# Recognition of the protease Prp by a helical minibinder

A tyrosine on a loop stands at one end of an otherwise largely helical binding site on Prp, a ribosomal processing cysteine protease from Eubacteriales. An 86-residue minibinder covers this site with its fourth helix, supported by its first. The structures and binding effects described here all come from computational prediction, not from measurement.

Target sequence: MIRVTVEKSNDTYVSFRSKGHAGYAPAGEDIVCAAVSALIITTVNSIETFTEDAMELKEDDGYLFFRFTGVVSAQTRLLMDSLVLGLSQIQESCDNKYLEVITKEV

Starting binder: SKPLKDMSFEEMMEYVVEFKRDVVGRILTEEDIDEVYASMDPETVKAMMKDEELRVLLLQFLVLMAALVAVRRAMRERKEEEEASQ

Folding the sequences together gives this model.
Amino acid sequence: MIRVTVEKSNDTYVSFRSKGHAGYAPAGEDIVCAAVSALIITTVNSIETFTEDAMELKEDDGYLFFRFTGVVSAQTRLLMDSLVLGLSQIQESCDNKYLEVITKEV
Amino acid sequence: SKPLKDMSFEEMMEYVVEFKRDVVGRILTEEDIDEVYASMDPETVKAMMKDEELRVLLLQFLVLMAALVAVRRAMRERKEEEEASQ
Repeated sequence: MIRVTVEKSNDTYVSFRSKGHAGYAPAGEDIVCAAVSALIITTVNSIETFTEDAMELKEDDGYLFFRFTGVVSAQTRLLMDSLVLGLSQIQESCDNKYLEVITKEV
Repeated sequence: SKPLKDMSFEEMMEYVVEFKRDVVGRILTEEDIDEVYASMDPETVKAMMKDEELRVLLLQFLVLMAALVAVRRAMRERKEEEEASQ
């Protein structure tokens, strides 16, 4: 199962963490892992390309984490809202078997 | 690896299709791609391509649609295979 934890403070995104593997199919053949990775990577690339927002990123096998280290722009909030919506739709399409998305207030 | 601001719509679609090459060619079928195109209003796409910020949202929408279409198909096929194997 992929476990996504999103931390917010009021309406401001603080951090995003994705951990684990979906377990839908073997590594390299897992469409759920590929779909989740595509959404996350595209969102991070968009924030880095189109905003000046400061963030810290760590990645490893089956693990991706980022946090905002400065002001979070309206553009970044919209991109993050889109990411969370998309991941929630994938979770629902998989009957909650392979992906769990949790949002926490901090 | 081309910056999103420099992508044409066709290049954005190729970016989405290349998930197929990155994940053992089973992620997107031609039918999945046709379904993504069918979900798009051509005039809305044309309008969005004129604005750099809207282009970013369009790319994210395309990635989302491709991801959902592919996952939904795979879940349906897995379920049918499981029923047939029982």

Each design makes one mutation in the parent, the best binder up to that point.

## Helix 4 and the floor of the site

The binder mutation A67E, in helix 4, is predicted to weaken binding. The parent's alanine rests against target A35, whereas the mutant cannot be placed reliably on Prp. A close, nonpolar contact probably offers neither room for glutamate nor compensation for its charge.

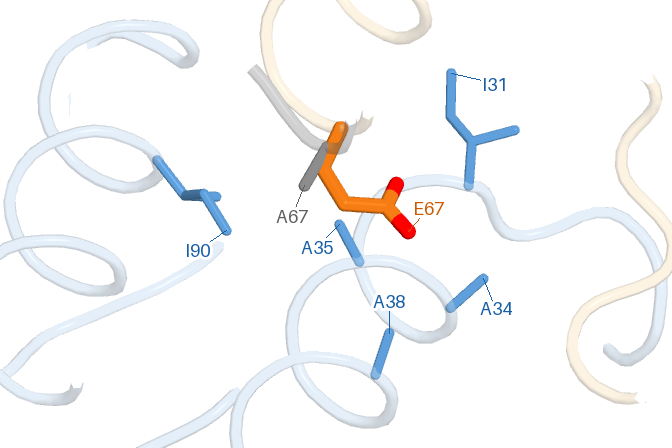
A67E near target I31, A34, A35, A38 and I90, with the old side chain gray, the new one orange and target residues blue. Here and below, any dashes link polar atoms that lie close in one sampled model; only those that persist from model to model count as bonds in the text.

Farther along the helix, R72L brings a predicted loss. The arginine hydrogen-bonds to target S93, and the leucine design has no dependable pose to compare with it. A long, charged side chain may suit this position better than a branched hydrocarbon.

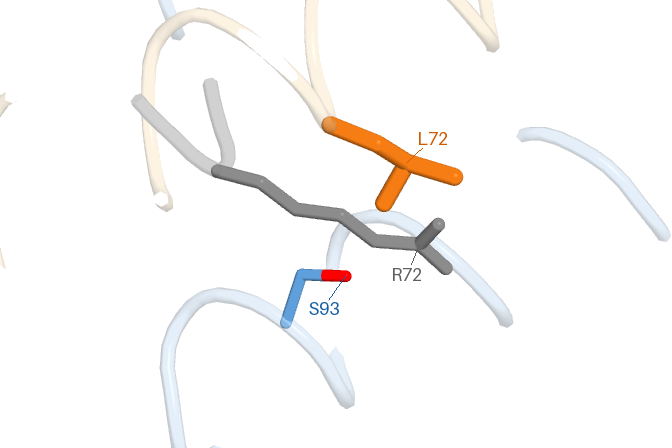
R72L beside target S93.

With L64N, also in helix 4, the design is predicted to bind far more tightly and becomes the parent. Leucine lies against target L39 and G86; asparagine keeps the L39 contact and adds a hydrogen bond to target S82, while binder L68 loses touch with target I90. The likely lesson is that a serine amid nonpolar residues rewards a compact polar partner.

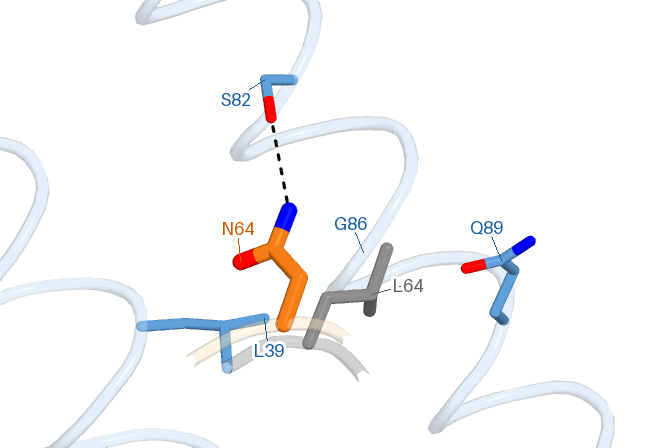
L64N among target L39, S82, G86 and Q89.

## Helix 1 and the adjoining loop

R26I, in the loop after helix 1, gives a predicted loss and is not kept. The arginine, salt-bridged to target E29 in the starting complex, has no steady partner in this parent. Isoleucine reaches target I31, A34 and A35, while binder K20 meets target A38 and binder L68 regains target I90. However, binder Y15, V23 and I27 lose their respective contacts with target T42, A34 and I31. The rearrangement seems to cost more than the new packing returns.

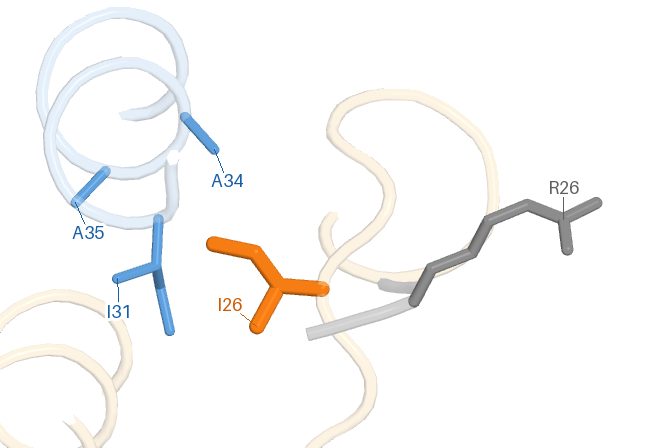
R26I with target I31, A34 and A35.

The helix 1 design Y15A is predicted to bind more weakly. Tyrosine hydrogen-bonds to target T42, but alanine makes no lasting contact. A new hydrogen bond between binder E53 and target Q75 apparently cannot make up for removing the ring and its hydroxyl.

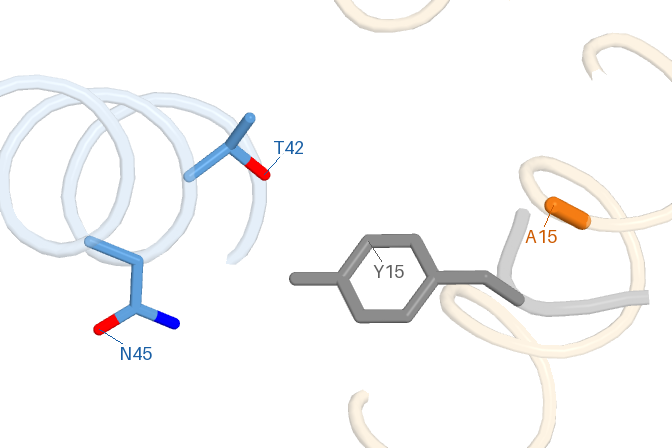
Y15A near target T42 and N45.

On the same helix, K20L yields a predicted gain and is carried forward. Lysine has no regular contact with Prp, and leucine only grazes target A38. Binder L68 recovers target I90, while binder Y15 gives up its hydrogen bond to target T42, so that bond is evidently dispensable here. These small shifts do not clearly explain the gain.

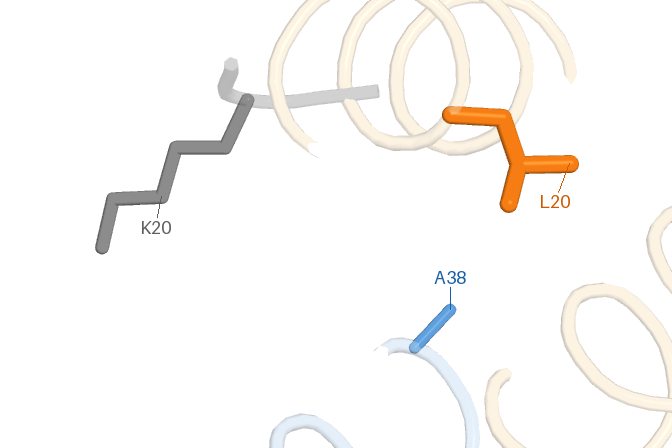
K20L beside target A38, with the old binder superimposed on the new pose.

## Along the face of helix 4

V56L, early in helix 4, is predicted to bind more weakly than the parent. Both side chains meet target F50, and leucine also reaches target L79. The added contact does not account for a loss, though the longer side chain may fit the space less comfortably.

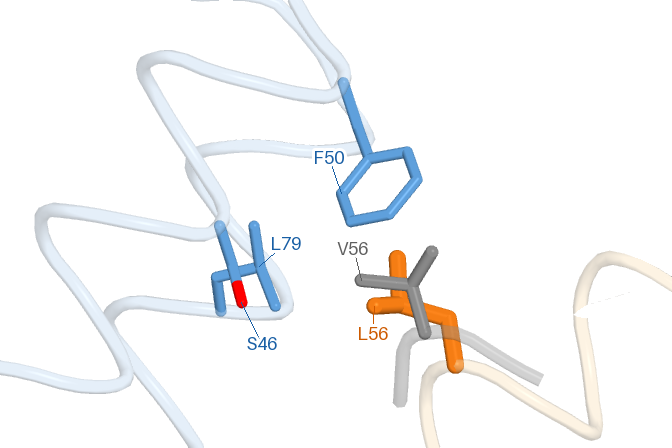
V56L among target S46, F50 and L79.

Toward the other end of the helix, M75Y leaves predicted binding about the same, and the parent stands. Methionine nestles among target Y24, C94 and Y98. Tyrosine trades the Y24 contact for packing and a hydrogen bond with target D95. Binder V71 and A74 also meet target I31, while binder R72 touches target S93 without hydrogen-bonding to it. The exchanges appear to balance.

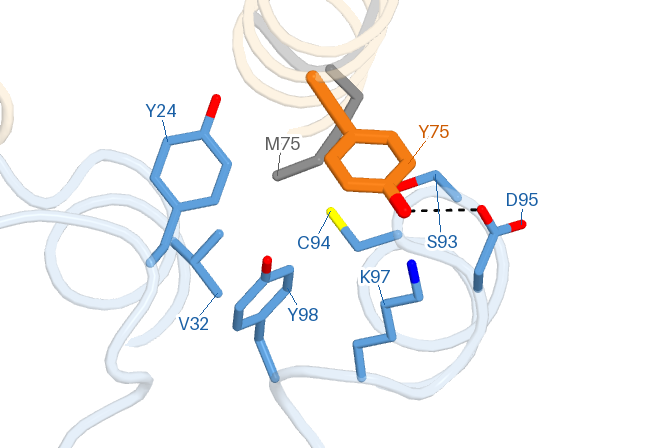
M75Y with nearby target residues, including Y24, C94, D95 and Y98.

A predicted loss follows from Q60M, in helix 4. Glutamine hydrogen-bonds to target T43 and the backbone of target L79, and lies against L79 and S82. Methionine touches target T42, T43 and L79 without those bonds, and binder A74 gains contact with target I31. Packing alone is probably a poor substitute for an amide that satisfies the target's polar groups.

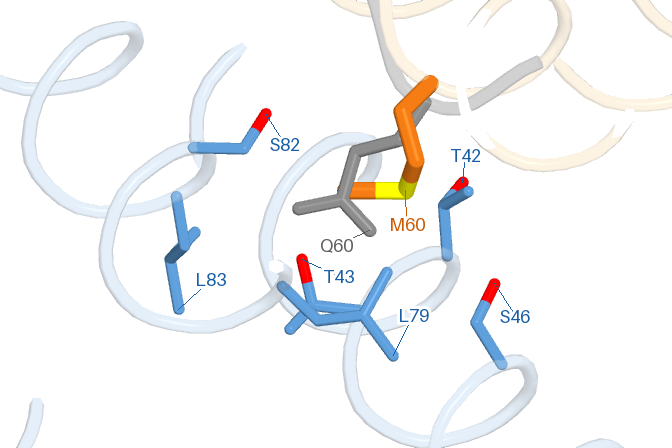
Q60M among target T42, T43, S46, L79, S82 and L83.

## The loop facing target I31

Made in the parent that now carries L20, the loop mutation R26I produces a large predicted gain and is retained. Arginine here touches only target I31, whereas isoleucine spans I31, A34 and A35. Binder V24 also settles against target S37 and A38, binder A74 meets target I31, and no contact is lost elsewhere.

The isoleucine covers the same patch as in the earlier R26I design, and the two parents differ only by K20L. Leucine at position 20 may let helix 1 and the loop sit so that the new packing adds to the existing interface. A mutation's value can thus reverse with its background.

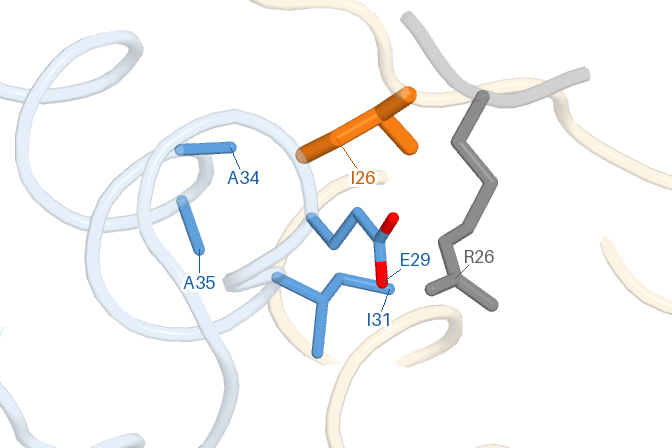
R26I with target E29, I31, A34 and A35.

## The end of the site at target Y24

In this new parent, M75Y again makes no appreciable difference to predicted binding and is set aside. Tyrosine keeps methionine's contacts with target C94 and Y98, leaves Y24 and hydrogen-bonds to D95. Binder K79 forms a salt bridge with target D95, and binder V71 touches target I31. Competition from water may limit what the added polar contacts are worth.

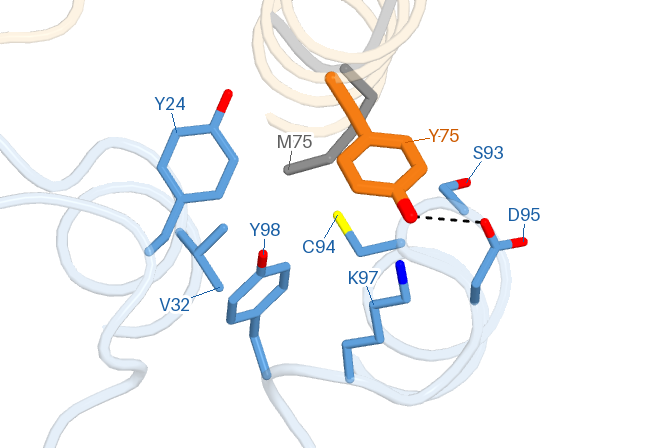
M75Y amid target residues that include Y24, C94, D95 and Y98.

R78A, late in helix 4, is predicted to bind about as tightly as the parent, which is kept. Arginine lies against target Y24 and hydrogen-bonds to its backbone and to target Y98; alanine merely brushes Y24. The cost of ordering and desolvating a flexible arginine may cancel much of what its contacts provide.

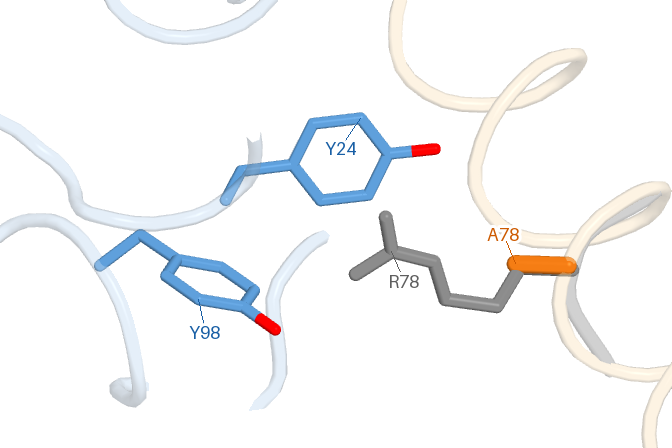
R78A beside target Y24 and Y98.

## Around the rim

L4F, in the binder's N-terminal loop, brings neither a predicted gain nor a loss. Leucine and phenylalanine both lean on target F50, which suggests that a nonpolar contact suffices and an aromatic ring adds little.

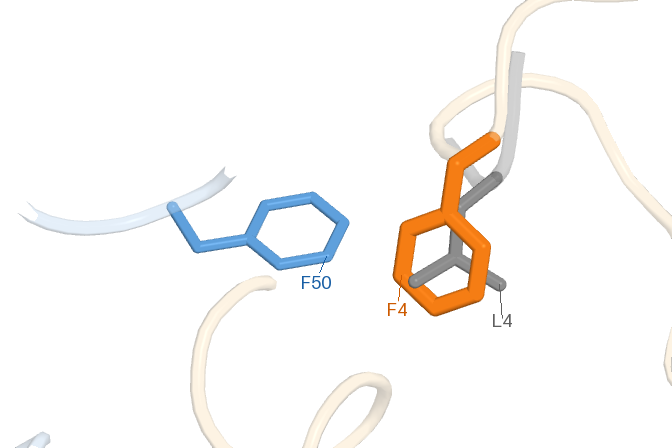
L4F next to target F50.

Predicted binding also holds steady with V24F, in helix 1. Valine contacts target A34, S37 and A38, and phenylalanine exchanges A34 for I41. Meanwhile binder F19 loses target A38 and I41, and binder I26 loses target A35. The larger ring seems to take over surface that its neighbors already cover.

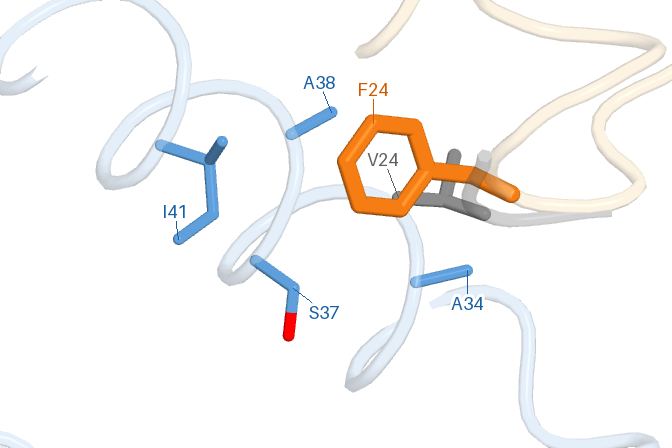
V24F against target A34, S37, A38 and I41.

The helix 4 mutation R72K is predicted to be about neutral. Lysine stays against target S93 but lacks arginine's hydrogen bond to it. Taken with R72L, this suggests that length or positive charge matters more here than that particular bond.

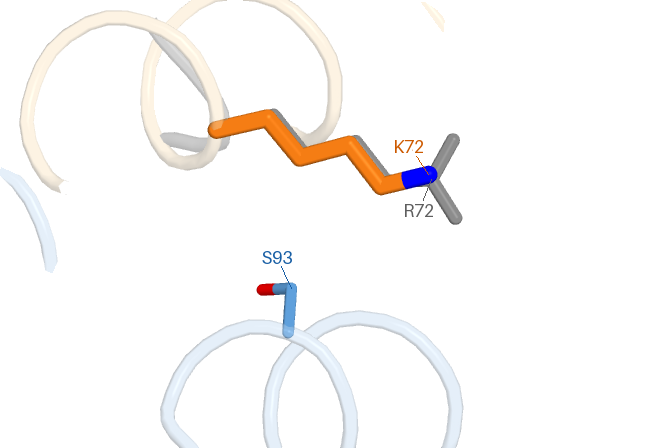
R72K beside target S93.

A74S, on the same helix, leaves predicted affinity essentially unchanged. Serine preserves alanine's backbone hydrogen bond to target Y24 and its contact with target I31, and adds packing and a side-chain hydrogen bond with Y24. Binder V71 gains target I31 and V32, but binder M75 loses target Y98, possibly offsetting the additions. None of these rim mutations is carried forward.

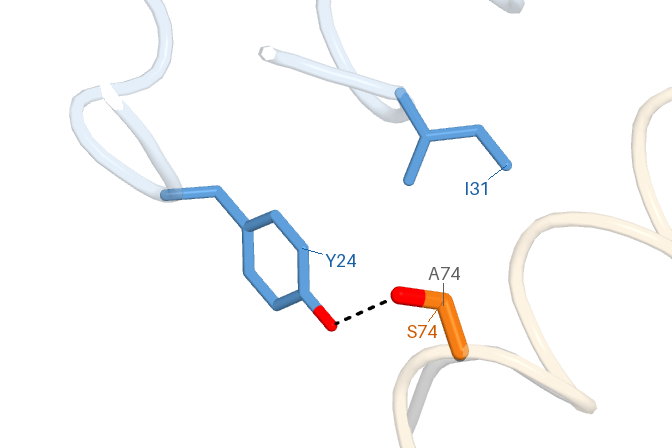
A74S with target Y24 and I31.

## The interface as a whole

The best design combines K20L, R26I and L64N, and is predicted to bind far more tightly than the starting binder.

Final binder: SKPLKDMSFEEMMEYVVEFLRDVVGIILTEEDIDEVYASMDPETVKAMMKDEELRVLLLQFLVNMAALVAVRRAMRERKEEEEASQ

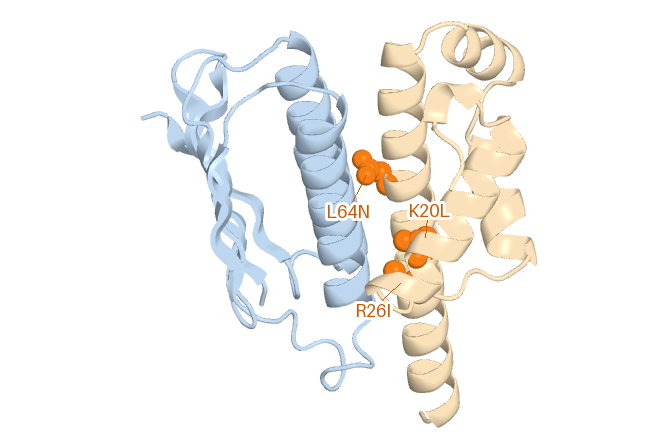
The final complex, with the target pale blue, the binder pale orange and the side chains that differ from the start as orange spheres.

The predictions favor a polar center within a mostly nonpolar interface. Amides suit binder positions 60 and 64, where they hydrogen-bond to target T43, S82 and nearby backbone. Around them, the models prefer compact side chains: binder A67 against target A35, and binder V56 against target F50. Isoleucine at binder position 26 is favored over the target's I31, A34 and A35 patch when position 20 holds leucine, but not when it holds lysine. A long, basic residue suits binder position 72, and tyrosine is preferred to alanine at 15.

The substitutions to avoid, by these predictions, are glutamate at binder position 67, methionine at 60, and leucine at 56 or 72. Binder positions 4, 24, 74, 75 and 78 tolerate the alternatives tried, and extra bulk or hydrogen bonds there bring no predicted gain, even around the prominent target Y24.